# Tuning a helical minibinder against an ArsR family regulator

The starting design was an 86-residue minibinder that laid three helices against a mostly helical surface of its target, a bacterial ArsR family transcriptional regulator.

Target sequence: MFAAMGTESRLRIMQRLLASHPQGLVVGEIQAALGLSGSNLSHHLDKLRIEGLVRVEREGTFLRYRANAAALQQLLAFLYAECCSRSTAVNPRAILKLNK

Starting binder: SEEERRLKESGRFALSVAEEFAKFMMREAAASGEEDAAERFRKYAVLLAIVRGKMRKVDAIPPGSPDYPSLRRFLRRIREKLRAAA

Computed backbone of the complex, before any changes:
């Protein structure tokens, strides 16, 4: 249960950072949007930063988090290659060809 | 085992994040008038949702199942990609 709640929280953080891309959000804005405690939010943001999915930048007294669009693009490209190159059943190129 | 649970969870998270990014790219492309790109990203999001659906059934797949070795290899490759991005 707790692991599933942590996964959901990290996904909600990513959704908010993507919605605000490219500007991102400072920590207080993320906390207010999600209703997470400060320590819980800090834990999830650190996990996302270590995984390379977000970047943090200091703006005076605030920390601003942004989605790492380059890393997300690479992840999407990797998953597409793994799913499509190994199976023709779900081939987007075949679908696009039929839409002619 | 605990490692296998973490591996499955990491894979499900990566697929969910990639799906959200595909939807984001679809919306950005549509807002910019790039309809061919928007359709491409929409199809990526559908593909990832299908794969994510299969991953939800994975919790019931025992280690001895014929499908388990392929699943394990896929999940390990996802984990390696995330670690390389860090």
């Amino acid at each position: 249960m707790f692991a599933a709640m942590g996964t959901e929280s990290r996904l909600r953080i990513m959704q908010r950072l993507l919605a605000s891309h490219p500007q991102g959000l400072v920590v207080g804005e993320i906390q207010a949007a999600l209703g997470l405690s400060g320590s819980n939010l800090s834990h999830h943001l650190d996990k996302l930063r270590i995984e390379g999915l977000v970047r943090v930048e200091r703006e005076g007294t605030f920390l601003r988090y942004r989605a790492n669009a380059a890393a997300l693009q690479q992840l999407l490209a990797f998953l597409y290659a793994e799913c499509c190159s190994r199976s023709t059943a779900v081939n987007p190129r075949a679908i696009l060809k039929l839409n002619k | 085992s605990e490692e296998e649970r973490r591996l499955k969870e990491s894979g499900r998270f990566a697929l969910s994040v990639a799906e959200e990014f595909a939807k984001f790219m679809m919306r950005e492309a549509a807002a910019s008038g790039e309809e061919d790109a928007a359709e491409r990203f929409r199809k990526y999001a559908v593909l990832l949702a299908i794969v994510r659906g299969k991953m939800r059934k994975v919790d019931a797949i025992p280690p001895g199942s014929p499908d388990y070795p392929s699943l394990r290899r896929f999940l390990r490759r996802i984990r390696e990609k995330l670690r390389a991005a860090a």

Target residues are always labelled as such below, and all others belong to the binder. On helix 1, F13 nestled among target T7, R10, L11, L48 and L53, while F21 met target L18, A69, L72, Q73 and L76. Helix 2 lay against target L76, L79, Y80 and C83. Helix 3 covered target L75, F78 and L79, and its R77 formed a salt bridge with target E82.

All structures and binding outcomes here were computed, and none was checked by experiment. Each trial mutated the best design so far, called the template.

## Trial 1: E20Q/F21I/E39N/Y44F

E20 hydrogen-bonded to target Q15, F21 filled a leucine-rich patch, and Y44 touched target L76 and Y80. E39 had no lasting contact. Of the template and this variant, the better predicted binder was the template.

The binder shifted. Q20 kept the hydrogen bond and F44 its packing, but I21 no longer reached target A69 or Q73. Isoleucine may have underfilled the patch, although its effect was not isolated.

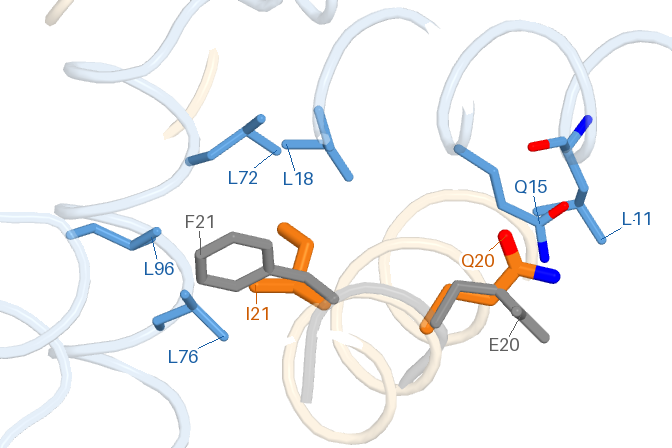
F21I and E20Q near target Q15, L18, L72 and L76, with the old binder laid onto the new pose (old side chains gray, new ones orange, target residues blue). The close-ups each come from a single predicted structure, whose polar contacts are dashed; only those that persist from model to model count as bonds in the text.

## Trial 2: A85Q

A85, at the end of helix 3, grazed target E51, G52, R55 and A71. Per the model, A85Q probably enhanced recognition of the target, and the variant became the template.

Q85 lightly touched target E51, G52, L53, A71 and L75, and F74 gained target C83. A longer polar side chain might have suited this partly polar edge, but such faint contacts offered no clear explanation.

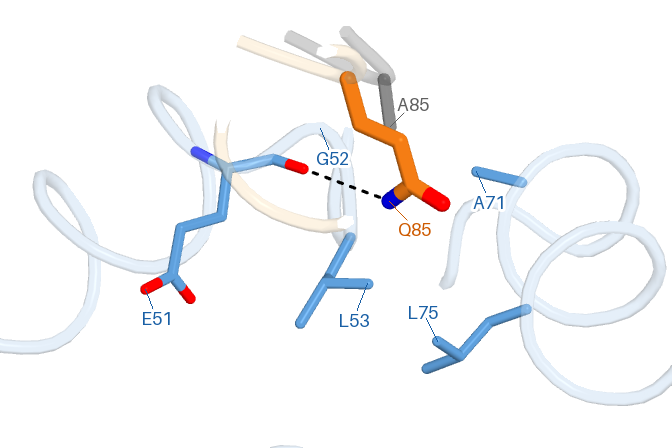
A85Q beside target E51, G52, L53, A71 and L75.

## Trial 3: E9R/L15M/I50V

E9 hydrogen-bonded to the backbone of target A4, L15 touched target L79, and I50 met target I95. With these mutations, interaction was predicted to be disfavoured, so the template stayed.

M15 still reached target L79, whereas R9 and V50 had no steady partners. Either loss, or the charge reversal at position 9, could have contributed.

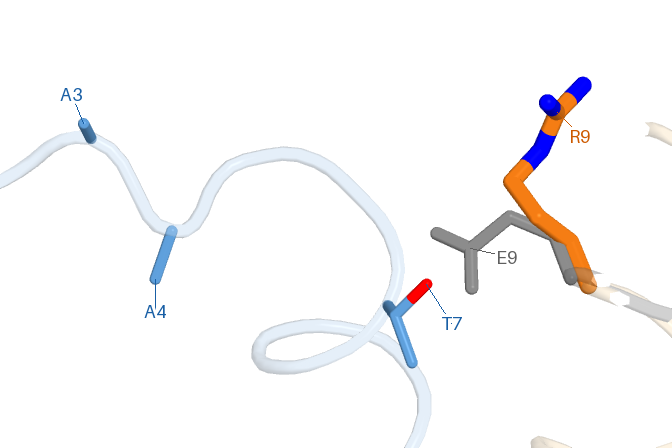
E9R near target A3, A4 and T7.

## Trial 4: S16D

S16, on helix 1, rested against target L11. Neither the template nor the S16D variant was the clearly better predicted binder, and the template was kept.

D16 preserved that contact, and Q85 settled against target A71. The position was perhaps exposed enough for a carboxylate to remain solvated.

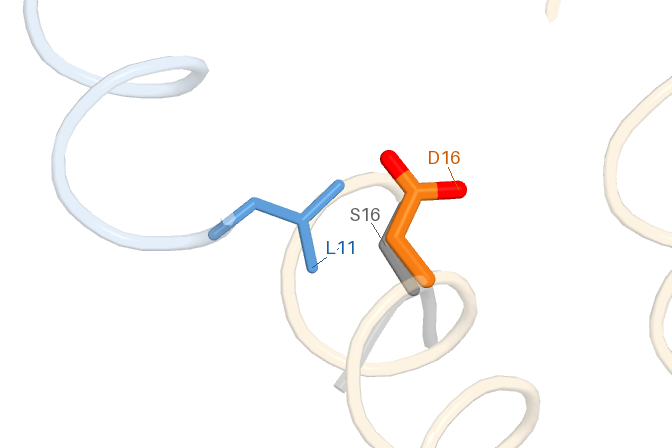
S16D next to target L11.

## Trial 5: F13Y/A14F/F21H/Q85L

F13 and F21 occupied their broad patches, A14 brushed target L75 and L79, and Q85 lay near target E51. Per the model, these mutations probably impaired recognition severely, and they were dropped.

The variant could not be placed reliably, so its contacts were unknown. Making both aromatic anchors more polar while enlarging position 14 plausibly spoiled the fit of helix 1.

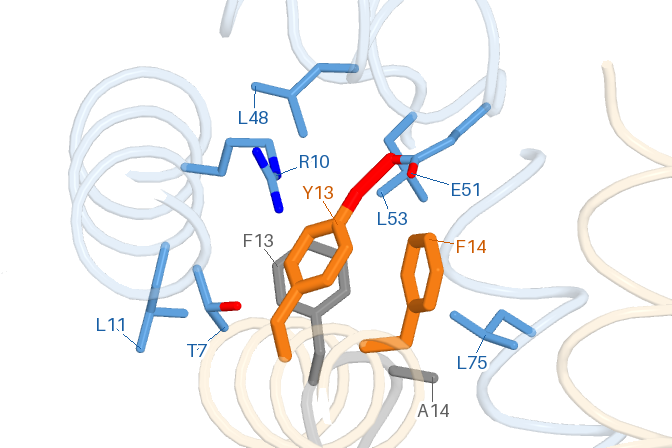
F13Y and A14F with target T7, R10, L11, L48, L53 and L75.

## Trial 6: E9P

E9, within helix 1, lay against target A4 and hydrogen-bonded to its backbone. Under E9P, interaction was predicted to be strongly disfavoured, and the template stood.

P9 only skimmed target E51, and the binder moved, separating F21 from target A69 and L47 from target Y80. Proline lacks the amide hydrogen used in helical hydrogen bonds, so it may have distorted the turn leading to F13.

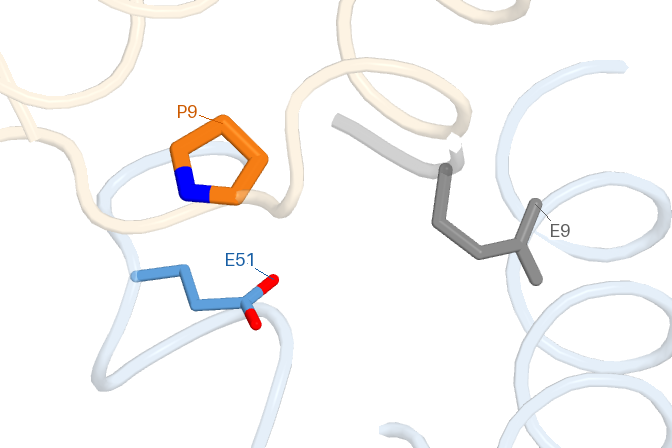
E9P near target E51, with the old binder laid onto the new pose.

## Trial 7: A14L/F41Y/S70D

A14 grazed target L75 and L79, F41 touched target L76, and S70 had no steady partner. Of the two designs, the better predicted binder was the template.

Y41 kept target L76, while L14 and D70 made only glancing contacts. A18 switched from target L76 to L75, and K81 lost target Q74. Bulk at position 14 may have nudged the helices without adding useful packing.

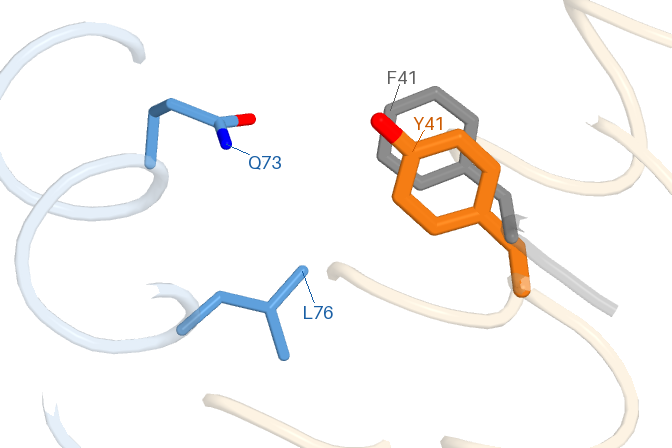
F41Y beside target Q73 and L76.

## Trial 8: L47A/I78F/A86S

L47 touched target Y80, C84 and I95, I78 met target L79, and the terminal A86 met target I50. Per the model, the combination probably impaired recognition greatly, and it was discarded.

A47 retained only target C84, the new ring at position 78 reached target F78 and L79, and S86 moved to target E51. Lost packing on helix 2 or crowding on helix 3 could have been responsible.

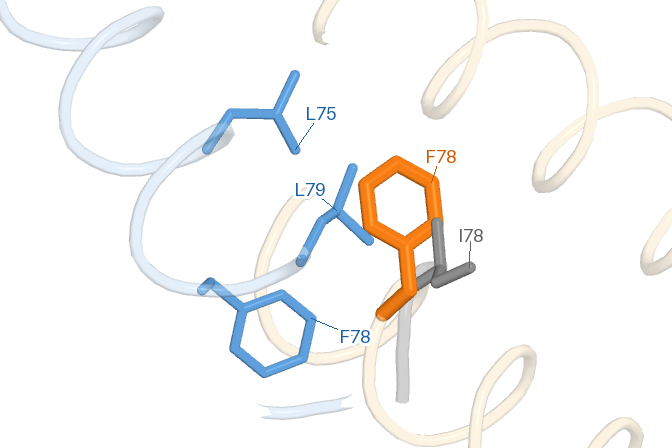
Binder mutation I78F against target L75, F78 and L79.

## Trial 9: R77E

R77, on helix 3, formed a salt bridge with target E82 but also lay near target R86. Under R77E, interaction was predicted to be strongly disfavoured, so arginine stayed.

E77 touched target F78 and faced the like charge of target E82. The pose shifted, and helix 2 lost contacts with target Y80 and C83. Turning an attraction into a repulsion was the likely cause.

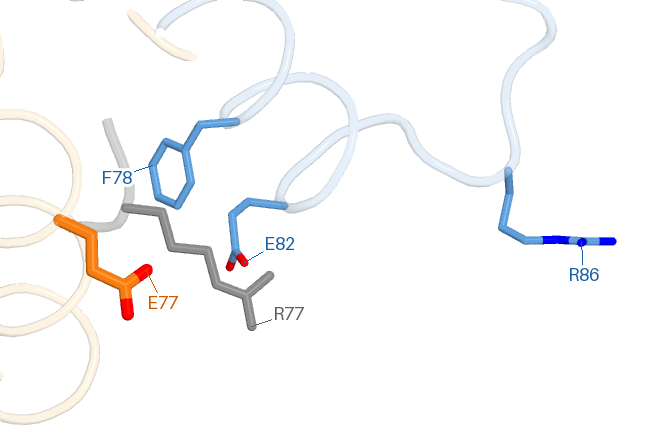
R77E among target F78, E82 and R86.

## Trial 10: E9D/F41W/R42Q/I50F

E9 bonded to target A4, F41 touched target L76, and I50 met target I95. R42 had no regular partner. Neither design emerged as the better predicted binder, leaving the template unchanged.

W41 kept target L76, D9 merely brushed target T7, and F50 made no lasting contact. The bond to target A4 therefore seemed dispensable, which supported helix distortion as the explanation for E9P.

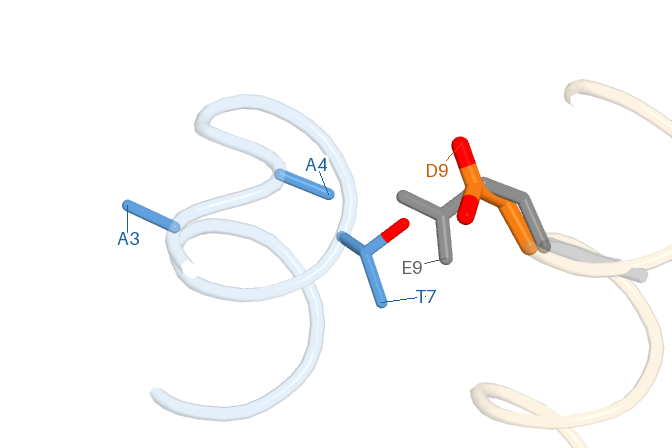
E9D near target A3, A4 and T7.

## Trial 11: F24L

F24, on helix 1, lay against target L18 and H21. Per the model, F24L probably left recognition intact, and it was not carried forward.

L24 touched the same residues, while F21 lost target L18 and V17 gained target M14. An aliphatic side chain apparently served here as well as a ring.

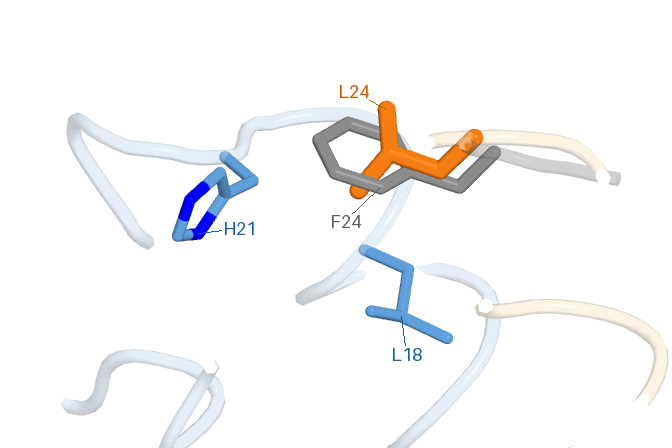
F24L against target L18 and H21.

## Trial 12: V46E/L47D/I50V/I61M

On helix 2, V46 grazed target N99, L47 touched target Y80, C84 and I95, and I50 also met target I95. The loop residue I61 had no steady contact. In this variant, interaction was predicted to be favoured, and it became the template.

D47 still packed against target Y80 and C84 and added a hydrogen bond to that tyrosine. The other new residues made no lasting contacts. The bond was a plausible source of the gain, although L47D was never tested alone.

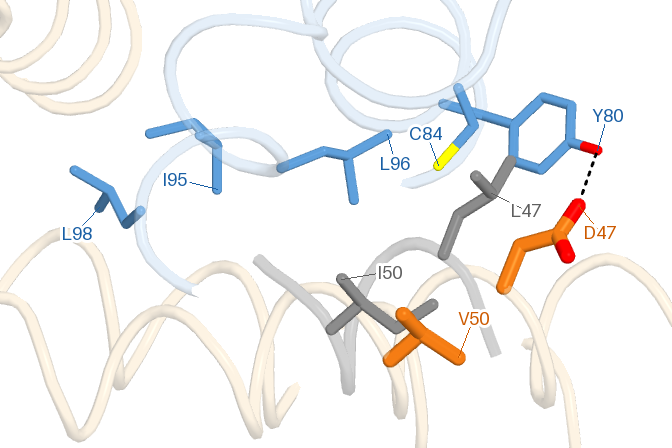
L47D and I50V near target Y80, C84 and I95.

## Trial 13: R5F/V51Y/K54F/S70V

R5 brushed target A3 and V51 touched target C83, while K54 and S70 lacked steady partners. Between template and variant, the better predicted binder was the template.

Y51 added target P92, R93 and L96, hydrogen-bonding to the arginine, and both F54 and V70 reached target I95. These extra contacts did not explain the result, though the target's C-terminal stretch may have been too mobile to reward packing.

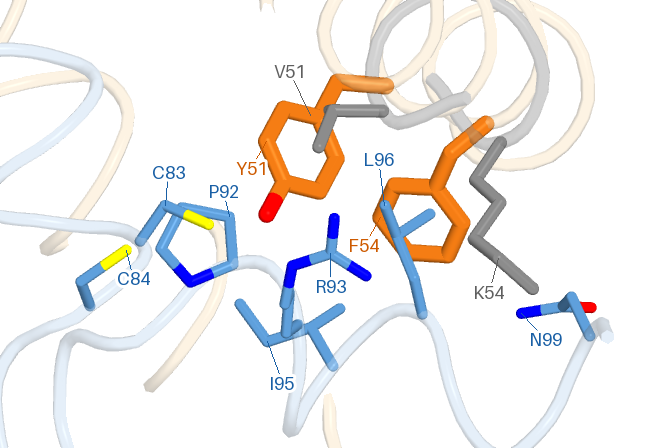
V51Y and K54F near target C83, P92, R93, I95 and L96.

## Trial 14: A14Y/E28R/A60E

A14 lightly touched target L75 and L79, whereas E28 and A60 had no regular contacts. Per the model, these mutations probably impaired recognition, and they were set aside.

Y14 packed against target L75, and R28 grazed target H21. The binder shifted, with L15 losing target L79 and K81 losing target Q74 and L75. The tyrosine may have acted as a wedge.

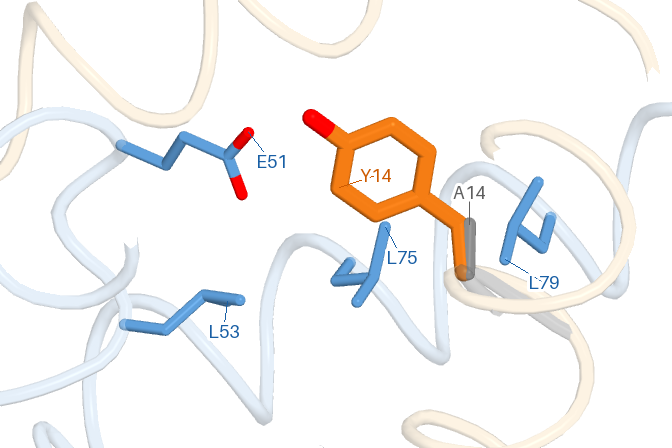
A14Y among target E51, L53, L75 and L79.

## Trial 15: A14Y/K57I/Q85A

A14 skimmed target L75 and L79, and K57 had no steady partner. In this template, Q85 hydrogen-bonded to the backbone of target E51. With these mutations, interaction was predicted to be disfavoured, and the template remained.

A85 traded that bond for packing on target A71 and Q74. Y14 again met target L75, and K81 again lost target Q74 and L75, a repetition that cast suspicion on the shared A14Y.

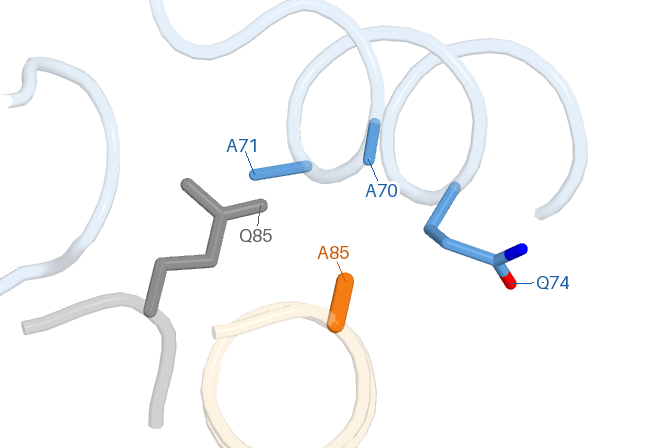
Q85A near target A70, A71 and Q74, with the old binder laid onto the new pose.

## Trial 16: A14I/L15Y/V51F

A14 grazed target L75 and L79, L15 touched target L79, and V51 met target C83. Of the two designs, the better predicted binder was by far the template.

I14 packed against both leucines, Y15 added target C83, and F51 added target C84. However, F74 lost target C83 and K81 lost target L75, suggesting that the larger side chains displaced existing packing.

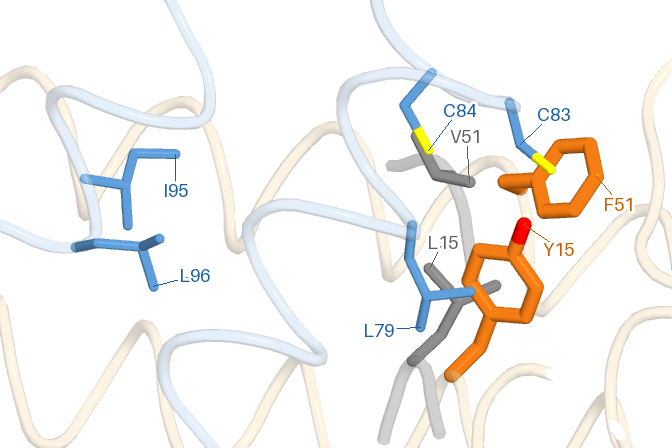
V51F and L15Y near target L79, C83 and C84.

## Trial 17: A22L/L48F/F74A/K81R

A22 touched target L76, which binder L48 only brushed. F74 covered target E82 and C83, and K81 lay along target Q74, L75 and F78. Per the model, this set probably impaired recognition severely, and it was dropped.

F48 reached target Y80, and R81 hydrogen-bonded to target Q74. Yet A74 scarcely reached target E82, and neither L22 nor F41 held target L76. The lost nonpolar packing probably outweighed the additions.

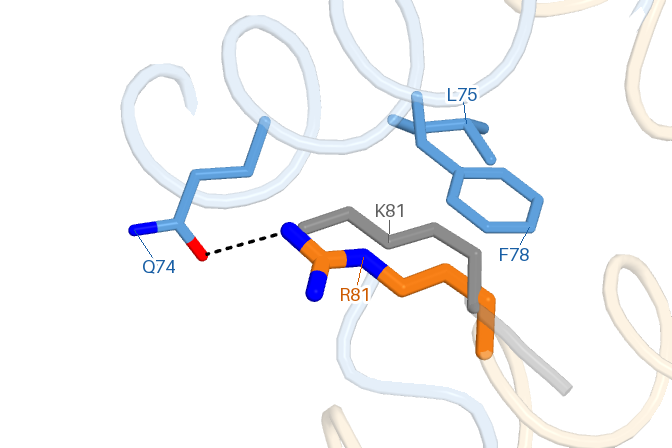
K81R beside target Q74, L75 and F78.

## Trial 18: F13Y/M55V/K57F/L82N

F13 sat among target T7, R10, L11, L48 and L53, and L82 touched target L75. M55 and K57 had no lasting contacts. Under these mutations, interaction was predicted to be strongly disfavoured, so the template stayed.

In a shifted pose, Y13 hydrogen-bonded to target E51 but left target L11 and L48, while N82 disengaged. Added polarity at either position may have been a poor match for the target's leucines.

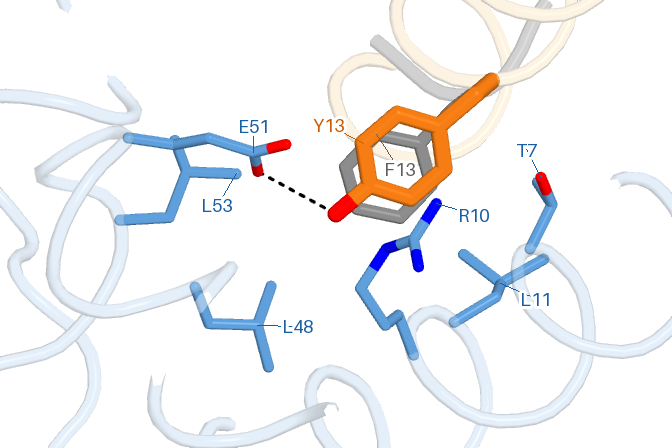
F13Y among target T7, R10, L11, L48, E51 and L53.

## Trial 19: G33S/Y68F/Q85A

G33, in a loop, and Y68, on helix 3, had no steady partners, while Q85 bonded to the backbone of target E51. Of the two designs, the better predicted binder was the variant, which became the template.

The binder shifted, and A85 packed against target A71 while its backbone hydrogen-bonded to target R55. S33 and F68 made no lasting contacts. Because glutamine had outperformed alanine in trial 2, the gain probably depended on the surrounding mutations and the altered pose.

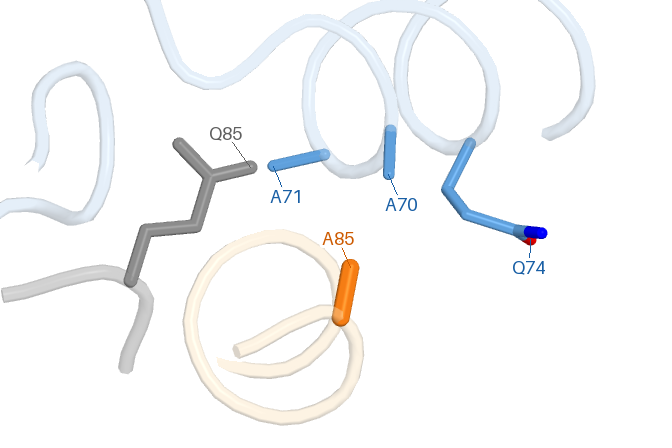
Q85A beside target A70, A71 and Q74, with the old binder laid onto the new pose.

## The final design and the target's preferences

The trial 19 variant was the best overall, with far better predicted binding than the starting design. It carried G33S/V46E/L47D/I50V/I61M/Y68F, position 85 having returned to alanine.

Final binder: SEEERRLKESGRFALSVAEEFAKFMMREAAASSEEDAAERFRKYAEDLAVVRGKMRKVDAMPPGSPDFPSLRRFLRRIREKLRAAA

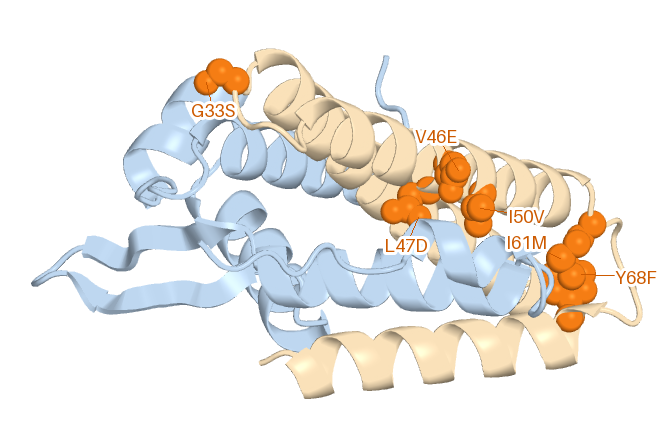
The final complex, with the target pale blue, the binder pale orange and side chains that differ from the start as orange spheres.

The predictions favoured a largely nonpolar interface. On helix 1, phenylalanines at 13 and 21 covered the patches around target L11 and L72, while position 24 accepted leucine and position 16 aspartate. On helix 3, F74, I78 and L82 ended up covering target L53, A71, L75, F78 and L79. These residues and the two phenylalanine anchors were only mutated in groups, so their individual importance remained an inference.

At the margins, the predictions favoured complementary polar groups. Arginine was much preferred to glutamate at 77, although in the final pose it packed against target F78 without its earlier salt bridge. Aspartate appeared to suit position 47, pairing first with target Y80 and finally with target R93. The choice between alanine and glutamine at 85 seemed to depend on context.

The clearest things to avoid were proline at 9 and a negative charge at 77. Every combination that enlarged A14, put an aromatic ring at 51 or added a hydroxyl to F13 was also predicted to bind less well, even when the new side chains made extra contacts.